Student: The target is the bacterial sulfur reduction protein DsrE: MELTMIICQNVPEVIWNAFRLANMMLEEMDDVSIFLNGPSVKYQDLDSEQFPLNELAKIFTLSEGRLFA

The starting binder is a nanobody: QVQLQESGGGLVQAGGSLRLSCTTSGFSSNVLNYSWFRQAPGEEREFVGEIRVLKDSTRYADSVKGRFTISRDNAKNTFYLQMNSLKTEDTAVYYCARAKTVRPSDSVEDYDPWGQGTQVTVSS

Here is the predicted structure of the unmutated complex.
Amino acid sequence: MELTMIICQNVPEVIWNAFRLANMMLEEMDDVSIFLNGPSVKYQDLDSEQFPLNELAKIFTLSEGRLFA
Amino acid sequence: QVQLQESGGGLVQAGGSLRLSCTTSGFSSNVLNYSWFRQAPGEEREFVGEIRVLKDSTRYADSVKGRFTISRDNAKNTFYLQMNSLKTEDTAVYYCARAKTVRPSDSVEDYDPWGQGTQVTVSS
């Protein structure tokens, strides 16, 4: 299966859940692309212990996820 | 800088049971999977089983299926290998390891970091 997600919001929990779902689909050997649109391109500034966006994004790309801005 | 530490190894008679623990330290997302491997003297590390963190599911090598069970306690940052009906061929150093990616793998190259290992010896 192929999934493309477009993330438009600058909300840490929303981005966090999107990356978690994306990584779950990669575990099932699906193909996943994520497009960061608008304010979400700066998601690295929202990184926190509660919402580890940088680690999730790193794992996503290492797991053959495709991340676009 | 996730660090892994195995414990619970020892000497046990065939047919007996033993529970190994793998305690994780450092900050870690609950995304990557954890596996147990084992290595008998003169052999390569062999996949034993995996706990899939996001899916909350497990899978096992055929040689241990039905006898070994992996579980976790998130409050203690620990996952366990319960070994029942032990056989002398289960004698090995047991390692826990974290996958580098979310893609499933039985290959040692796809895991980092590793624990230091704990010896399990099954006597007849």

How does it sit?

Tutor: Every structure and outcome here is computed by a model, not measured in an experiment. Numbering runs sequentially along each chain, without an antibody scheme. The binder covers a mostly helical patch: CDR1 lies by target E55 and I59, CDR2 by M24 and E28, and CDR3 by L26, L62 and S63. All three loops reach target E27.

Student: Binder S29 hydrogen-bonds to target E55, while V102 rests against target N23, L26 and E27. With S29P+V102Y, would the binder hold on more firmly?

Tutor: No, less firmly, the model predicts. It finds no reliable pose, so contacts cannot explain the loss or assign it to either substitution.

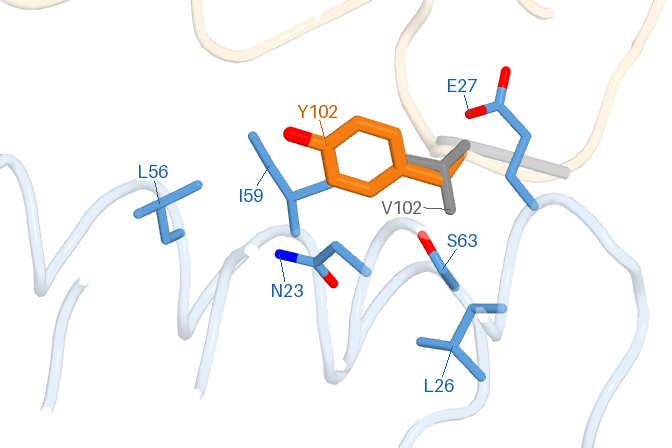
V102Y near target N23, L26 and E27, with the old side chain gray, the new one orange and target residues blue. The close-ups each come from a single predicted structure, whose polar contacts are dashed; a bond that most other predictions lack is treated as absent in the text.

Student: Does V102I, at that same spot, make the binder less effective?

Tutor: No, it is predicted to be about equally effective. Isoleucine keeps valine's contacts and adds packing against target S63, while binder T101 leaves target L62. The start remains our working design.

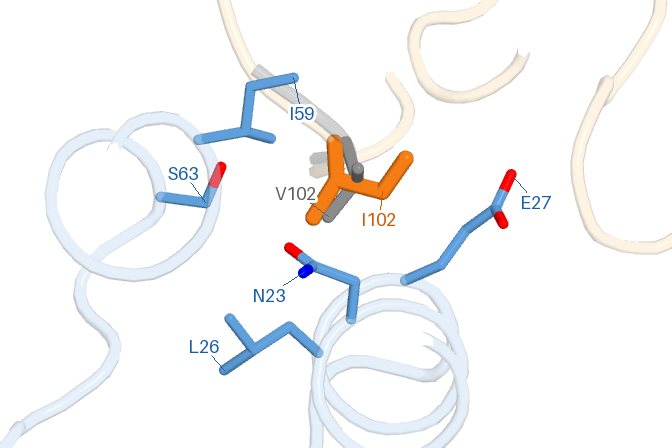
V102I among target N23, L26, E27 and S63.

Student: Binder R52 forms a salt bridge with target E27. Say we introduce R52Q: gain, loss or no real change?

Tutor: No real change in predicted binding. Glutamine still touches E27, suggesting the bridge is dispensable. R52 stays for now.

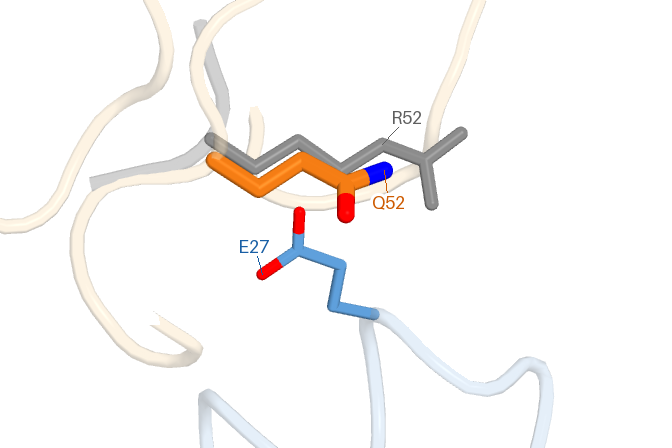
R52Q beside target E27.

Student: Binder K100 only grazes target L62. Does binding survive K100T intact?

Tutor: No, it is predicted to weaken. No trustworthy pose emerges, and lysine's slight contact doesn't explain why.

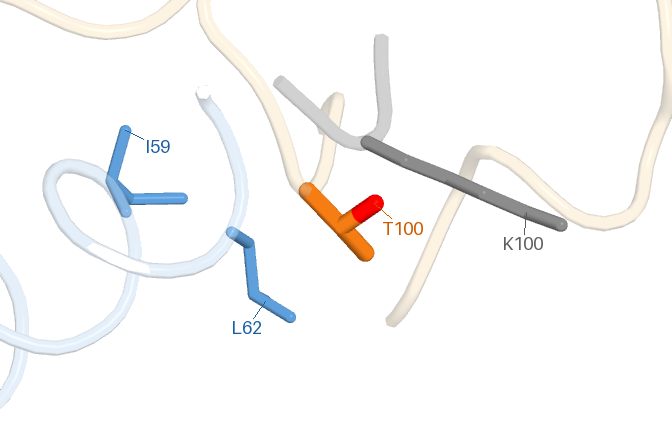
K100T near target I59 and L62.

Student: Binder K55 pairs its charge with target E28. Would K55L bind more weakly or more strongly?

Tutor: More strongly, by the prediction. Leucine gives up the salt bridge and lies against target M24 and E27, so nonpolar packing probably suits this spot. Binder R103 also gains a bridge to target D31. K55L is carried forward.

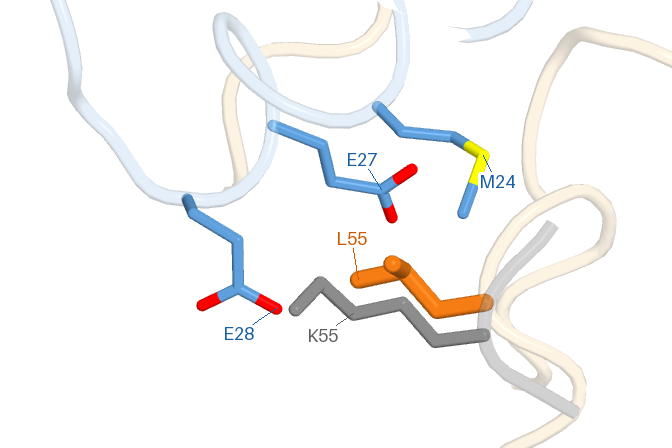
K55L beside target M24, E27 and E28.

Student: With that leucine against target M24 and E27, would L55I improve the working design?

Tutor: No, it is a predicted setback. Isoleucine keeps E27 but loses M24, perhaps because branching nearer the backbone fits less well.

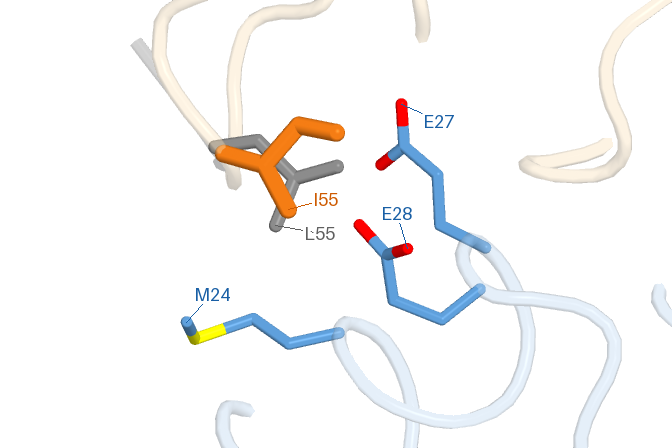
L55I beside target M24, E27 and E28.

Student: Binder F27 touches target E55, and L55 still meets target M24 and E27. Would F27K+L55K grip more firmly?

Tutor: No, less firmly in the model. Binder K27 bridges to target D47 and K55 to target E28, but position 55 loses M24, and binder S29 loses its hydrogen bond. The new charge pairs apparently don't repay those losses.

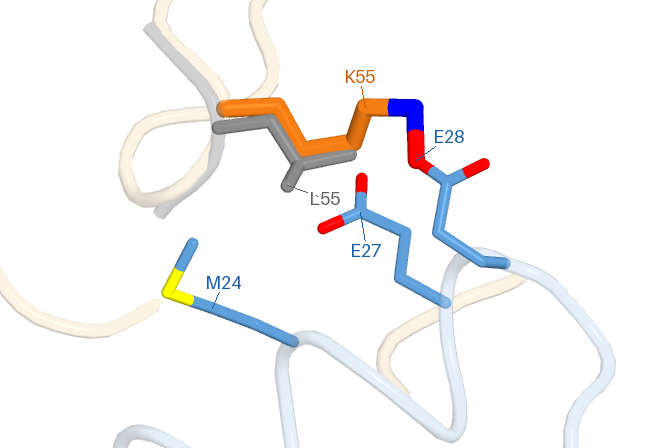
L55K beside target M24, E27 and E28.

Student: Binder R52 bridges to target E27, and T101 touches target L62 and S63. Does R52S+T101F make the binder less effective?

Tutor: No, more effective, as modelled. Serine hydrogen-bonds to E27, and phenylalanine offers L62 and S63 a larger nonpolar surface. Either could be responsible, and both join the working design.

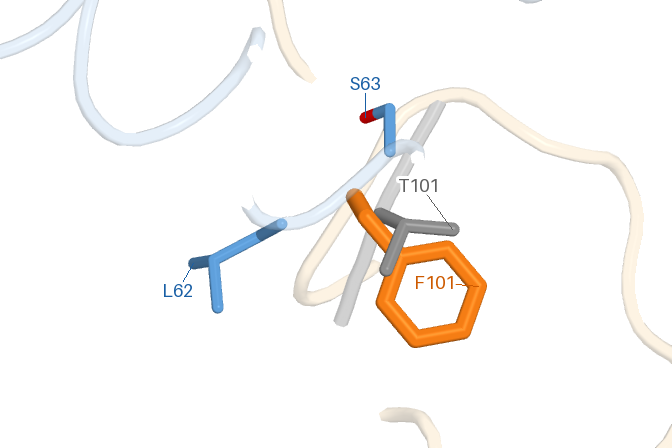
T101F against target L62 and S63.

Student: Binder N33 hydrogen-bonds to target E27, and F101 now covers target L62 and S63. Say we make N33G+F101T: gain, loss or neither?

Tutor: A large predicted loss. Glycine has no stable target contact, whereas threonine still meets L62 and S63. Binder R103 also loses bonds to target D31 and S63. The missing asparagine is a plausible cause, but this pair doesn't isolate it.

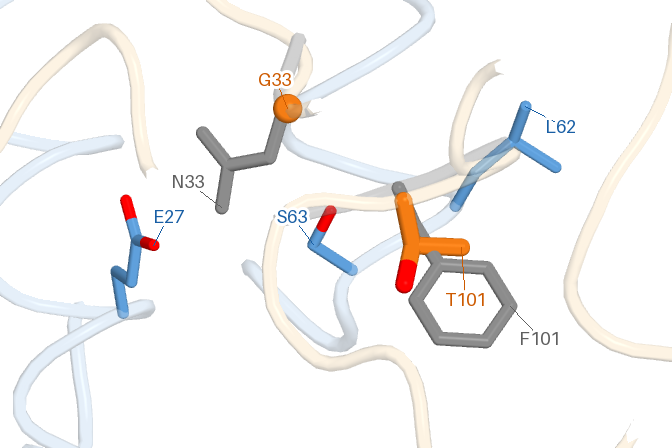
N33G and F101T with target E27, L62 and S63.

Student: Binder L32 leans on target I59. Does binding survive L32Y?

Tutor: Yes, and it is predicted to improve. Tyrosine keeps I59 and also packs against and hydrogen-bonds to target E55; a ring with a hydroxyl seems suited to this mixed surface. Binder S28 takes over from S29 in bonding to E55. We keep L32Y.

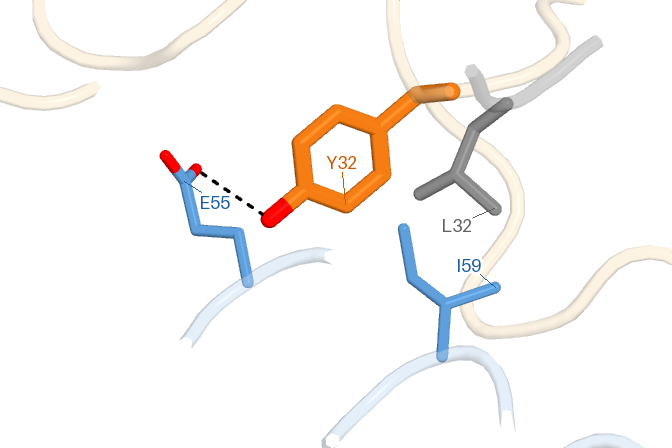
L32Y beside target E55 and I59.

Student: Binder L55 touches target M24, E27 and E28. Binder R103 bonds to the backbone of target L26, D30 and S63 and bridges to D31 and E64. Is L55I+R103G weaker or stronger?

Tutor: Weaker is the expectation. Isoleucine loses E28, and glycine merely brushes E27. Removing arginine's network probably hurts, though L55I was already unfavorable alone.

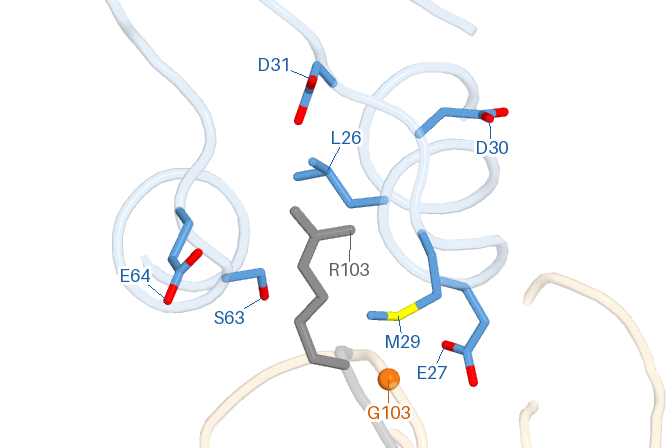
R103G with target L26, D30, D31, S63 and E64.

Student: Would N33S alone, changing the residue that hydrogen-bonds to target E27, improve the working design?

Tutor: No, it is a large computed setback. Serine hardly reaches E27. Although polar, it is probably too short to make asparagine's bond.

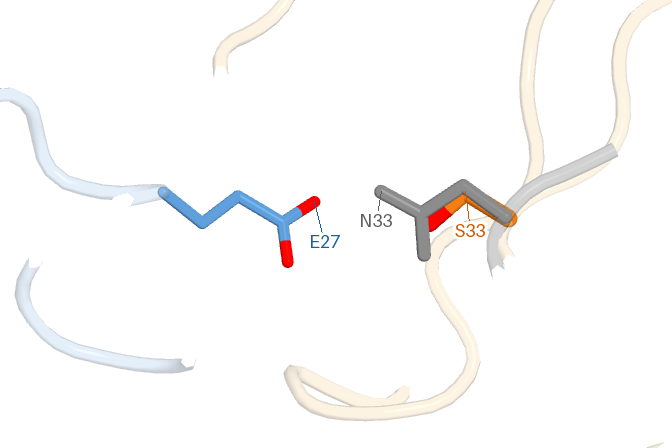
N33S beside target E27.

Student: Binder F101 meets target L62 and S63, and V102 meets target N23, L26 and E27. Would F101L+V102W hold more firmly?

Tutor: No, far less firmly, the model says. Leucine keeps the same partners. Tryptophan leaves E27 and reaches target L56, I59 and F60, while binder V31 loses I59 and binder L54 loses target M24. Its bulk may displace neighbors, although the substitutions aren't separated.

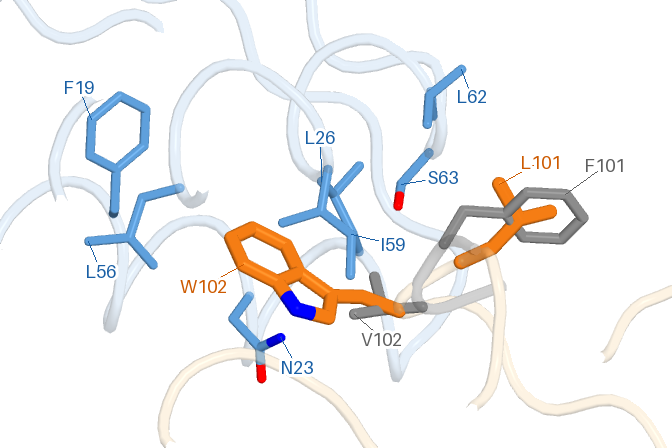
F101L and V102W with target N23, L26, I59, L62 and S63.

Student: Does N33R, replacing the hydrogen bond donor to target E27, make the binder less effective?

Tutor: Yes, far less effective in the prediction. Arginine touches E27 but forms neither a hydrogen bond nor a salt bridge. Geometry seems to matter more here than opposite charge.

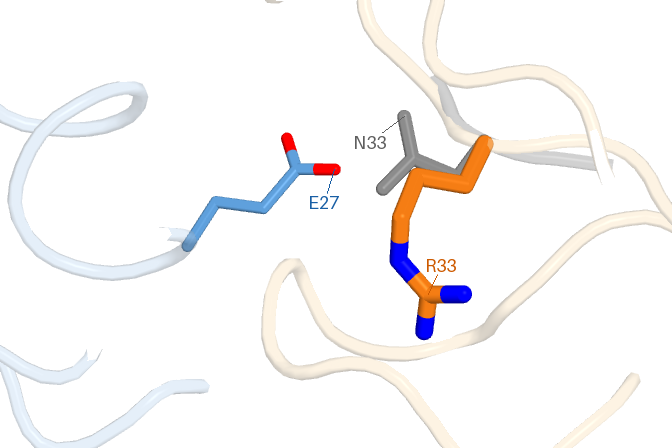
N33R beside target E27.

Student: Binder Y32 contacts target E55 and I59, and N33 bonds to target E27. With Y32N+N33R, gain, loss or no real change?

Tutor: A large modelled loss. N32 keeps only I59, R33 again touches E27 without bonding, and binder S28 loses its backbone bond to E55. N33R is very damaging alone, so Y32N's share is unclear.

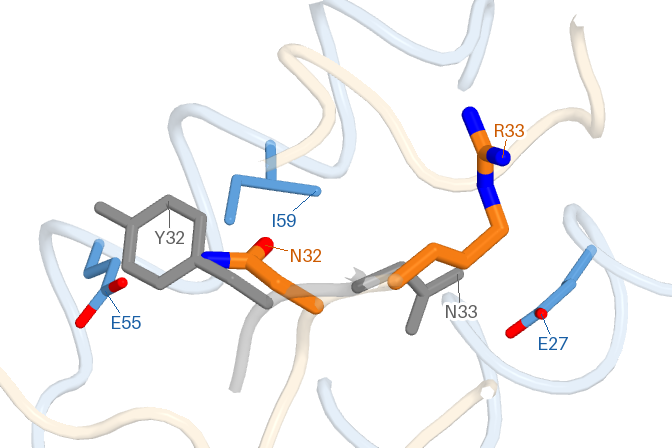
Y32N and N33R with target E27, E55 and I59.

Student: Binder L54 rests on target N23 and M24, and F101 on target L62 and S63. Does binding survive L54Y+F101H?

Tutor: Yes, and predicted binding improves, so both are kept. Tyrosine adds target R20 and L56, while histidine retains phenylalanine's partners. Binder N30 gains a backbone hydrogen bond to R20, though binder L55 loses M24. Tyrosine's broader coverage may explain the gain, but histidine could contribute.

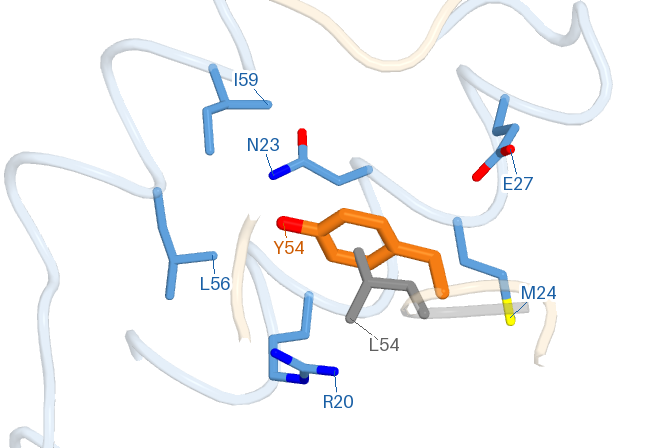
L54Y among target R20, N23, M24 and L56.

Student: Which design is best overall?

Tutor: The one carrying L32Y+R52S+L54Y+K55L+T101H, with a confidently modelled interface and far better predicted binding than the start: QVQLQESGGGLVQAGGSLRLSCTTSGFSSNVYNYSWFRQAPGEEREFVGEISVYLDSTRYADSVKGRFTISRDNAKNTFYLQMNSLKTEDTAVYYCARAKHVRPSDSVEDYDPWGQGTQVTVSS

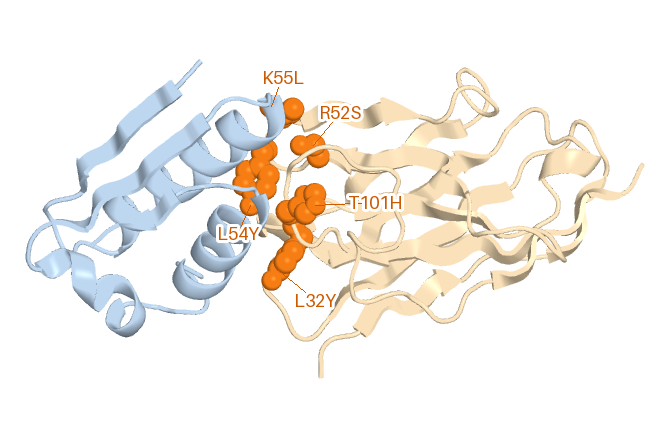
The final complex, with the target pale blue, the binder pale orange and side chains that differ from the start as orange spheres.

Student: So what does this target want from a binder?

Tutor: The predictions favor well-placed hydrogen bonds and close packing over extra charge pairs. Clearest is asparagine at binder position 33, bonding to target E27: every design replacing it fares far worse. They also favor tyrosine at 32, spanning target E55 and I59, and leucine at 55 over lysine or isoleucine.

In CDR3, they favor valine or isoleucine at 102 against target N23 and L26, and probably arginine at 103 for the target's backbone and acidic side chains. Binder S52, Y54 and a ring at 101 belong to improved designs, but only through paired substitutions.

They argue against changing binder N33, against K100T and, with evidence only from pairs, against large aromatics at 102 or glycine at 103.